The site on this target, a PadR-family DNA-binding transcriptional regulator from Actinomycetes, sets a mixed chemical problem. Tyrosines, leucines and a proline offer greasy and aromatic surface, while arginines and a lysine surround it with positive charge. A binder has to bury the first and answer the second without crowding either. The one examined here is a 94-residue helical minibinder. Everything said below about structures and outcomes is computed, not measured: plausible, but untested at the bench.

Target sequence: MARRGGVLELAVLGLLHEAPMHGYELRKRLNARFGWGRALSYGSLYPCLKSLLARDCVREDSSADDTDRTSAGNTARRRARIVYRLTPAGEQLLTELLAEGGPSAWDDDNFGVRLAFFARTDATVRLRILEGRRRRLEERLDRTRAQLHRTQERLDTYALELQRHGVESVEREVHWLSDLIASERVGHPAAADQPEDQRPEDQHPRERHPEEH

Starting binder sequence: DYDFASMSPDEQLDFFKDMLAMMPGAAEAYAAIANGQEDALTGEELEDLVENFGEEELADLREFEDEQPLSPELRRRIRRFLRKVSRLRRRYLQ

Predicted complex (target, then binder):
Amino acid sequence: MARRGGVLELAVLGLLHEAPMHGYELRKRLNARFGWGRALSYGSLYPCLKSLLARDCVREDSSADDTDRTSAGNTARRRARIVYRLTPAGEQLLTELLAEGGPSAWDDDNFGVRLAFFARTDATVRLRILEGRRRRLEERLDRTRAQLHRTQERLDTYALELQRHGVESVEREVHWLSDLIASERVGHPAAADQPEDQRPEDQHPRERHPEEH
Amino acid sequence: DYDFASMSPDEQLDFFKDMLAMMPGAAEAYAAIANGQEDALTGEELEDLVENFGEEELADLREFEDEQPLSPELRRRIRRFLRKVSRLRRRYLQ
Repeated sequence: MARRGGVLELAVLGLLHEAPMHGYELRKRLNARFGWGRALSYGSLYPCLKSLLARDCVREDSSADDTDRTSAGNTARRRARIVYRLTPAGEQLLTELLAEGGPSAWDDDNFGVRLAFFARTDATVRLRILEGRRRRLEERLDRTRAQLHRTQERLDTYALELQRHGVESVEREVHWLSDLIASERVGHPAAADQPEDQRPEDQHPRERHPEEH
Repeated sequence: DYDFASMSPDEQLDFFKDMLAMMPGAAEAYAAIANGQEDALTGEELEDLVENFGEEELADLREFEDEQPLSPELRRRIRRFLRKVSRLRRRYLQ
């Protein structure tokens, strides 16, 4: 949970940019939209929201639907339906976070969230993230292939199948990333036209799989 | 990153109440349970509680209570709340 603190902030801002919503609905959408491996807790979400409220990046709307139908003195029950909304400061923070394209953007915990907001991410940043992710997985693939080679004659059938499945899953993800990078370079040639050589020759077959938890 | 160890017991209680307010019906249920008046919950409040407080949410709050350095008083209040919510939810779903 702690390792998702920064990416959770991005995810919250991104969803609130799409629509204001109640905290319950926000948690539900975060879990449905992002494959977190483990469901996001209120104990993780509320500190994030409280921090954003304190920084004026999010505000609470008073509900116009909270009519005082309980004039007998239990109006607090209706006000539990607080709606959270992104402020202009929150929109600026979202823009700044989406502009970041360093190694944290392609970590196993963060990449899925960054990909989910690619439509709002600059093309140059998208390409940098995709290439960084592919490099990360290519390094993992080299390690897992070497491990399989060292141990394959010592493993029972089911252990060998598990290791082989792991290698094949990384191969599939690398291939998928290579296709996506190629598509980005065709669609956004200015982003692909960087001064440094960022174009490894890459013909790896691959399919996507869950990485870790 | 929240540091519960630096919070006073009153600050911890306020945090917990604010966290419950994110879930429709939960703050009302907490207040009623804390006062021994869970039978006073309306049908609407009970529906909100059941819809928003399933097994995943209960497990989530149990983990929060176990993992955070909360005051013993707040831990006791949370455990009591979770037991009573589980009972109310089960009776409603019969």

In the starting design, helix 1 lies against the target's Tyr42, Tyr46 and Pro47, helix 3 approaches Tyr24, and acidic residues on helix 4 face Arg27 and Arg38. Each variant is compared with the parent, the best design so far.

### Position 18, glycine

The variant puts glycine in place of Asp18 on the binder's helix 1, and predicted binding is improved. Asp18 hydrogen-bonds to the target's Tyr46 and lies against it; glycine keeps only a marginal touch. The contacts lost don't explain the gain. Gly18 is carried forward in the new parent.

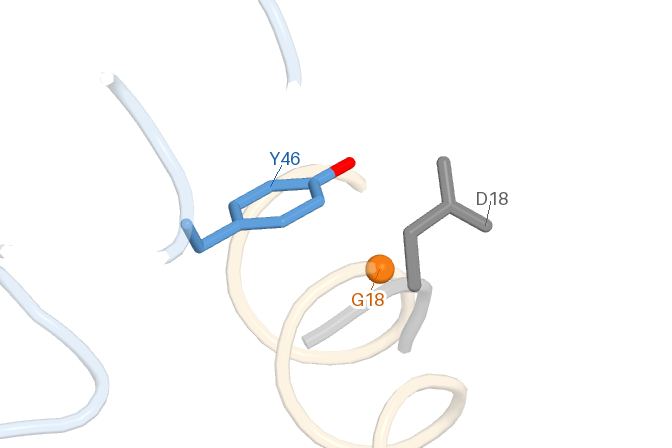
Glycine in place of Asp18, near the target's Tyr46, with the old side chain in gray, the new residue in orange and the target in blue. Here and below, any dashes link polar atoms that lie close in one sampled model; some don't hold up in repeat predictions, and the text doesn't count them.

### Position 57, aspartate

With aspartate in place of Glu57 on helix 4, predicted binding is unchanged, and the parent stays. Glu57 pairs with the target's Arg27 and rests against Tyr24. Aspartate keeps the salt bridge but loses the Tyr24 contact, while the binder's Glu44 gains a salt bridge with Arg78. Retained negative charge probably accounts for the tie.

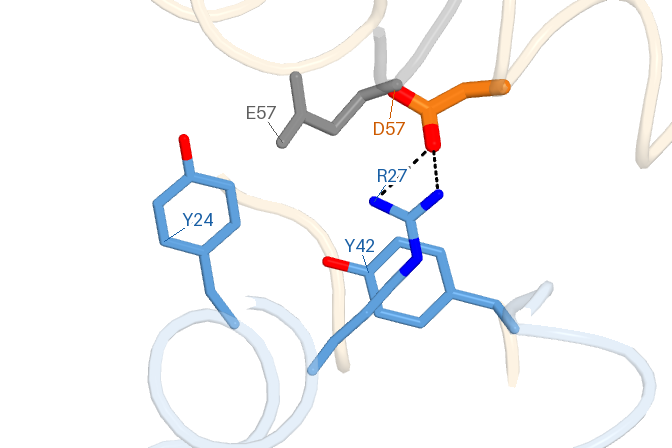
Aspartate in place of Glu57, with the target's Tyr24, Arg27 and Tyr42.

### Position 56, methionine

Methionine replaces Glu56, also on helix 4, and the change is predicted to be neutral, so it is not adopted. In the parent, Glu56 only grazes the target's Arg27 and Ala39; methionine grazes Ala39 alone. A side chain this lightly engaged likely has little to lose.

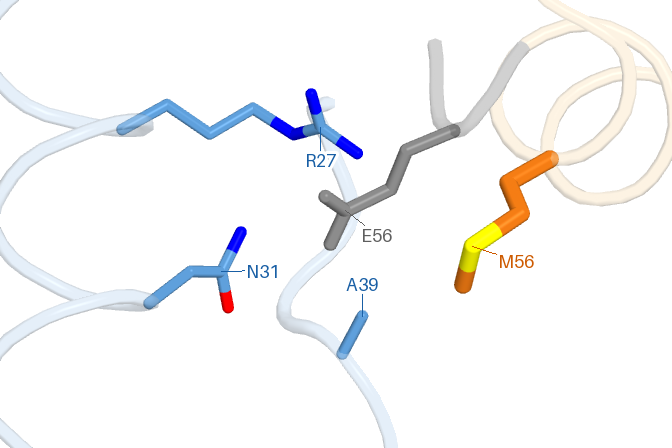
Methionine in place of Glu56, with the target's Arg27, Asn31 and Ala39.

### Positions 28, 45 and 60 together

This variant combines leucine in place of Glu28, asparagine in place of Glu45 and asparagine in place of Asp60. It is expected to be a weaker binder, and the parent is kept. Glu28, on helix 2, lies on the target's Arg79, a contact leucine loses. On helix 3, residue 45 touches the target only lightly before and after. On helix 4, Asp60 has a salt bridge with Arg27; asparagine loses it but hydrogen-bonds to the backbone of Tyr42. Three acids leave a positively charged surface, a plausible reason for the loss, though their shares can't be separated.

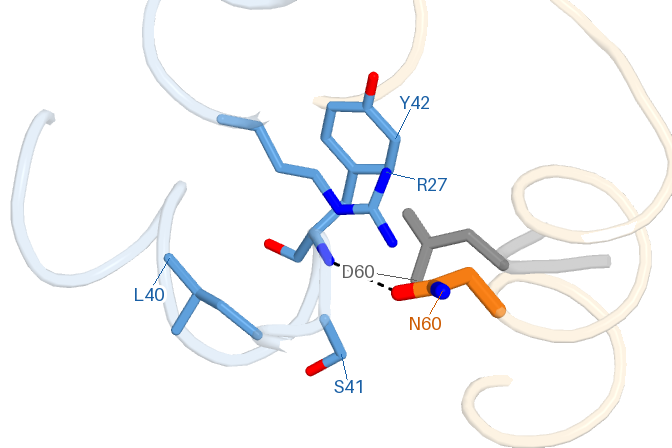
Asparagine in place of Asp60, with the target's Arg27, Leu40, Ser41 and Tyr42.

### Position 18, phenylalanine

Phenylalanine in place of Gly18 brings a large predicted loss; glycine remains in the parent. Gly18 sits lightly beside the target's Tyr46. With phenylalanine, the model no longer settles on a reliable placement of the binder, so there are no new contacts to interpret. The added bulk may not fit here.

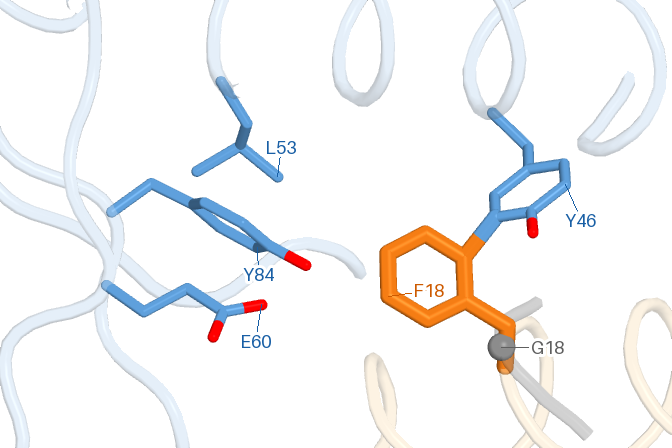
Phenylalanine in place of Gly18, with the target's Tyr46, Leu53, Glu60 and Tyr84.

### Position 52, phenylalanine

Here phenylalanine replaces Asn52 on helix 3, and predicted affinity increases greatly. Asn52 makes only slight contact with the target's Tyr24, whereas phenylalanine lies against His22, Tyr24 and Arg81. Nearby, the binder's Pro24 reaches His22 and Asp48 forms a salt bridge with Arg81. A large aromatic surface probably suits this pocket of ring-bearing and arginine side chains better than a small polar one. Phe52 joins Gly18 in the parent.

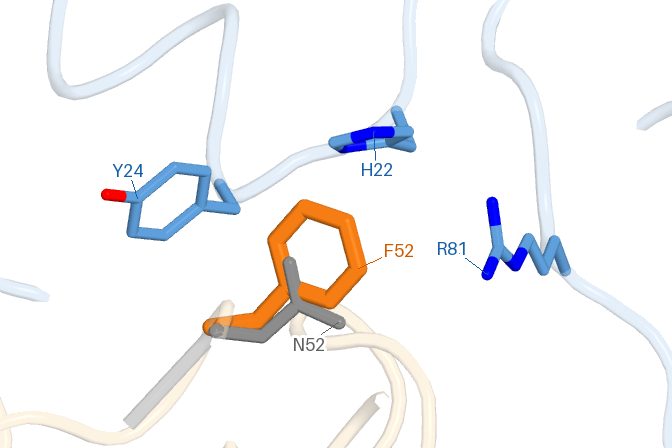
Phenylalanine in place of Asn52, with the target's His22, Tyr24 and Arg81.

### Positions 2, 19 and 60 together

Tryptophan in place of Tyr2, valine in place of Met19 and serine in place of Asp60 are tried as a set. The set is predicted to be strongly deleterious and is dropped. Tryptophan gives up Tyr2's hydrogen bond to the backbone of the target's Gly43 but adds contact with Lys50. Valine still meets Tyr42 and Tyr46. Serine keeps the hydrogen bond to the Tyr42 backbone, yet it is uncharged and no longer lies against that tyrosine. Pro24 and Phe52 both lose His22. The damage can't be assigned to one replacement.

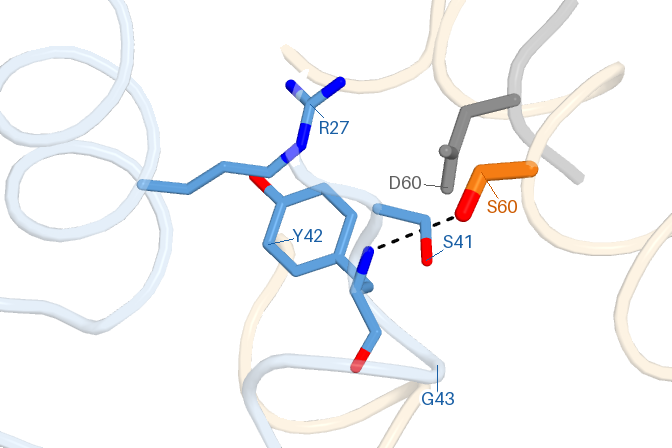
Serine in place of Asp60, with the target's Arg27, Ser41, Tyr42 and Gly43.

### Positions 28, 57 and 64 together

Lysine in place of Glu28, serine in place of Glu57 and isoleucine in place of Phe64 make up this variant, and predicted binding is much reduced. The parent is retained. Glu57 bridges the target's Arg27 and Lys28 and covers Tyr24; serine merely brushes Tyr42. Lysine puts positive charge near the target's arginines, and isoleucine loses Phe64's faint contact with Gly43. Charge lost or reversed beside basic residues probably contributes, but the three effects are not isolated.

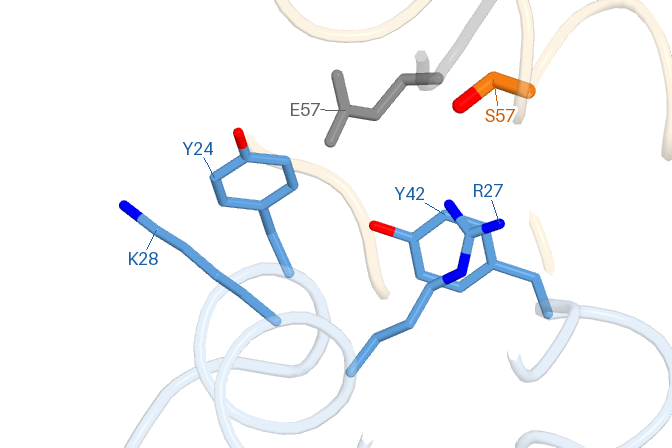
Serine in place of Glu57, with the target's Tyr24, Arg27, Lys28 and Tyr42.

### Position 19, phenylalanine

Phenylalanine in place of Met19 on helix 1 is expected to be a weaker binder, so methionine stays. Both side chains cover the target's Tyr42 and Tyr46, and phenylalanine adds Gly43. Elsewhere, however, Met22 loses its backbone hydrogen bond with Gly23, and Pro24 and Phe52 lose His22. The larger, stiffer ring may disturb its neighbors more than its added contact repays.

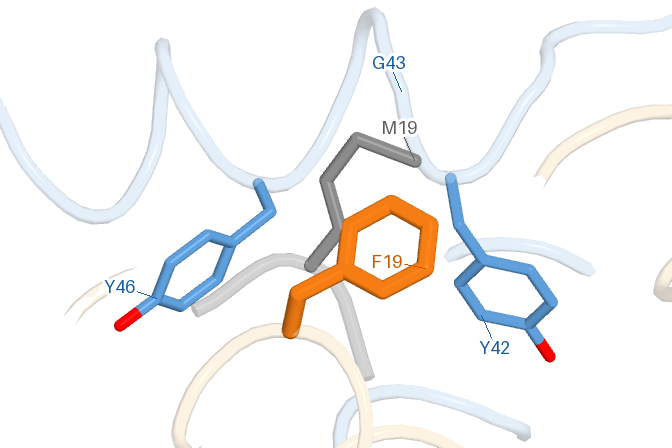
Phenylalanine in place of Met19, with the target's Tyr42, Gly43 and Tyr46.

### Positions 21, 48 and 52 together

This variant has isoleucine in place of Ala21, asparagine in place of Asp48 and leucine in place of Phe52. A large drop in predicted affinity follows, and none of the three is kept. In the parent, Ala21 skims the target's Ile82, Asp48 forms salt bridges with Arg79 and Arg81, and Phe52 covers His22, Tyr24 and Arg81. The variant has no dependable modelled placement. Losing a charge and an aromatic ring together is a likely handicap, but blame can't be divided.

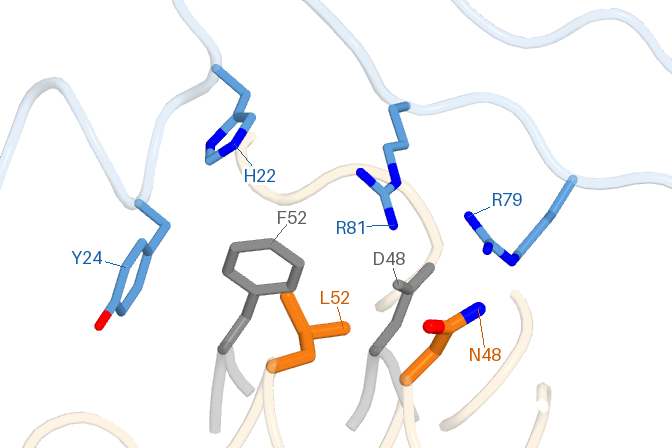
Asparagine in place of Asp48 and leucine in place of Phe52, laid onto the earlier design's pose, with the target's His22, Tyr24, Arg79 and Arg81.

### Position 51, arginine

Arginine replaces Glu51 on helix 3; predicted binding is unchanged, and the parent stands. Either side chain makes only fleeting contact with the target's Tyr24. Even a reversal of charge seems to matter little at so loose a position.

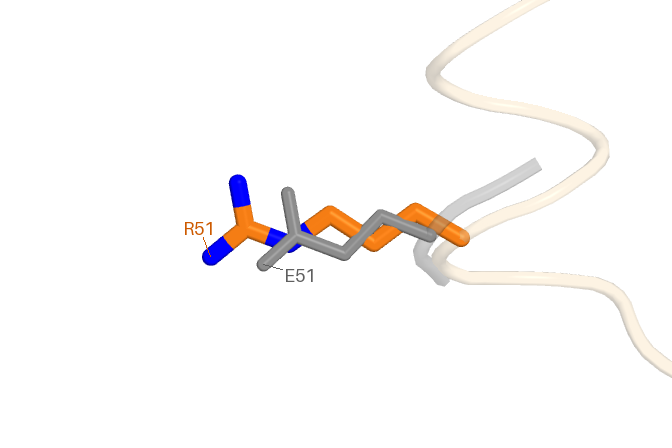
Arginine in place of Glu51, with no target residue close enough to be drawn.

### Position 18, tyrosine

Tyrosine in place of Gly18 is predicted to be strongly deleterious, and glycine is retained. The parent's light touch on the target's Tyr46 gives way to a model without a trustworthy placement. As with phenylalanine here, bulk is the likely difficulty; a hydroxyl group doesn't rescue it.

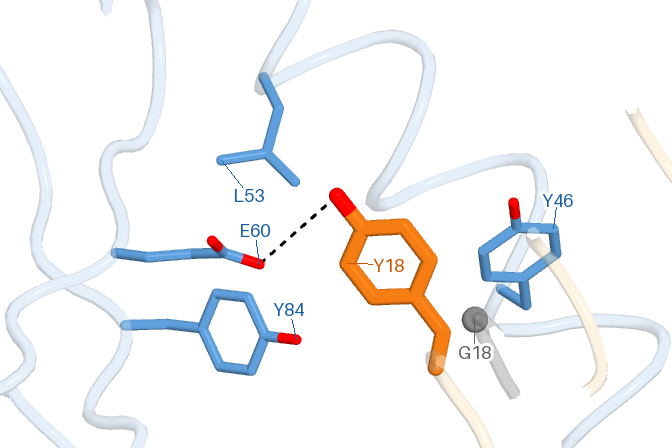
Tyrosine in place of Gly18, with the target's Tyr46, Leu53, Glu60 and Tyr84.

### Position 24, tyrosine

Tyrosine in place of the binder's Pro24, in the loop after helix 1, is expected to be a far weaker binder. The proline stays. It rests against the target's His22 and Arg81; the new tyrosine instead meets the target's Tyr24 and Tyr42, with a hydrogen bond to Tyr42. The whole pose shifts, Met22 loses its backbone hydrogen bonds with Gly23 and Tyr24, and Asp48 loses its salt bridge with Arg79. The new local contacts probably don't offset that disruption.

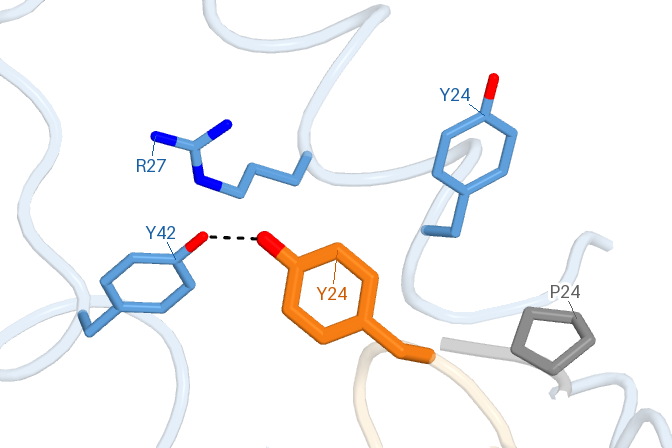
Tyrosine in place of Pro24, with the old binder laid onto the new pose and the target's Tyr24, Arg27 and Tyr42.

### Position 60, glutamate

Glutamate in place of Asp60 is predicted to be neutral, and aspartate remains. Both acids lie against the target's Ser41 and Tyr42 and hydrogen-bond to the Tyr42 backbone. Glutamate adds a salt bridge with Arg27, while Glu57 loses its contact with Tyr24. These changes may offset each other.

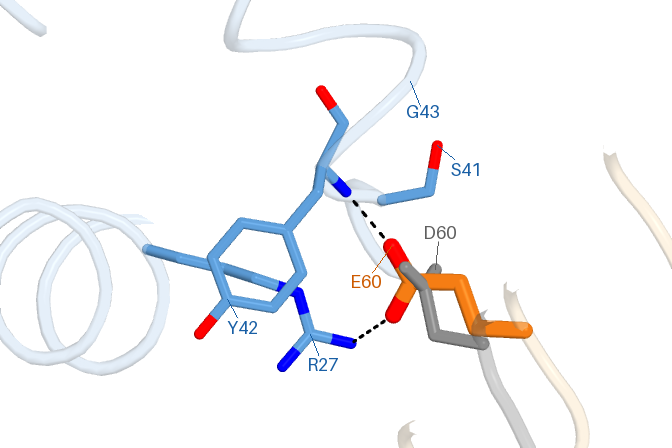
Glutamate in place of Asp60, with the target's Arg27, Ser41, Tyr42 and Gly43.

### Position 51, histidine

Histidine in place of Glu51 leaves predicted binding unchanged, so it isn't carried forward. Like glutamate, it has only a glancing contact with the target's Tyr24. Glu28 gains contact with Arg77, with no visible benefit. The position again appears too loosely engaged to matter much.

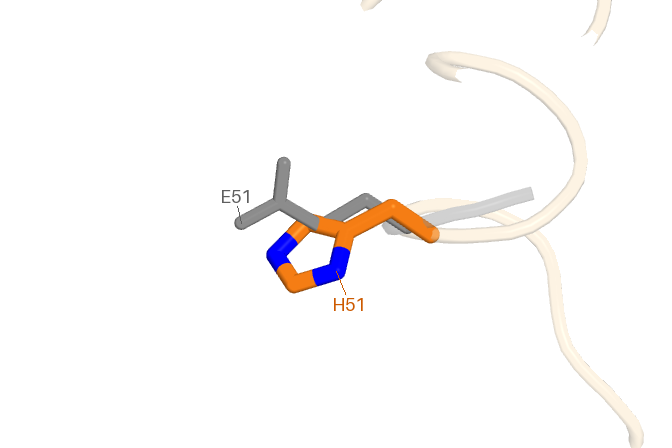
Histidine in place of Glu51, with no target residue close enough to be drawn.

### Positions 22, 43 and 45 together

Leucine in place of Met22, glutamate in place of Gly43 and isoleucine in place of Glu45 are combined, and predicted binding is improved. All three enter the parent. Leucine keeps Met22's contacts and backbone hydrogen bonds, and adds the target's Tyr84. Residue 43 has no lasting target contact in either form, and residue 45 lies on Arg79 in both. Glu57 also gains Tyr42. Extra nonpolar contact from Leu22 may help, but the gain belongs to the set.

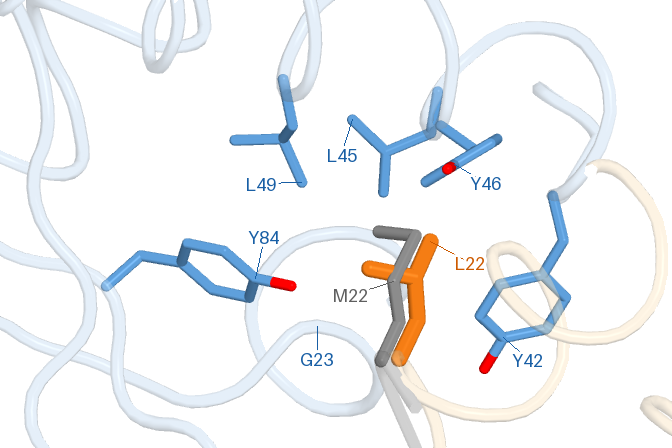
Leucine in place of Met22, with the target's Gly23, Tyr42, Leu45, Tyr46, Leu49 and Tyr84.

### The best design

This last variant is the overall best, with a large predicted gain over the starting design. It carries Gly18, Leu22, Glu43, Ile45 and Phe52.

Final binder sequence: DYDFASMSPDEQLDFFKGMLALMPGAAEAYAAIANGQEDALTEEILEDLVEFFGEEELADLREFEDEQPLSPELRRRIRRFLRKVSRLRRRYLQ

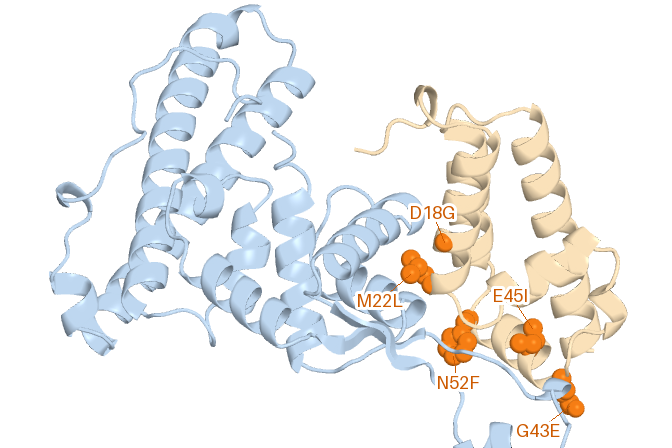
The whole final complex, with the target in pale blue, the binder in pale orange and the side chains that differ from the start as orange spheres.

### What this target wants from a binder

The predictions favor a nonpolar helix 1 face against the target's Tyr42, Tyr46 and Leu49. Methionine is the best choice tried at position 19: phenylalanine alone is worse, and valine appears only in a losing set. Leucine suits position 22, though its own share of the gain is unproven. Position 18 should stay small, since glycine outranks aspartate and both large aromatics fail badly.

On helix 3, position 52 calls for phenylalanine to cover His22, Tyr24 and Arg81; this is the clearest single gain. Pro24 beside it is best left alone.

Around the basic residues, the predictions favor acids. At positions 57 and 60, aspartate and glutamate perform alike, while uncharged replacements occur only in losing combinations. Asp48, facing Arg79 and Arg81, is sensibly kept, though its value is not isolated. Not every acid matters: Glu56 and Glu51 tolerate replacement, and isoleucine at 45 sits in a winning set. Avoid bulk at position 18, disruption of the loop at 24, and the loss of negative charge facing Arg27.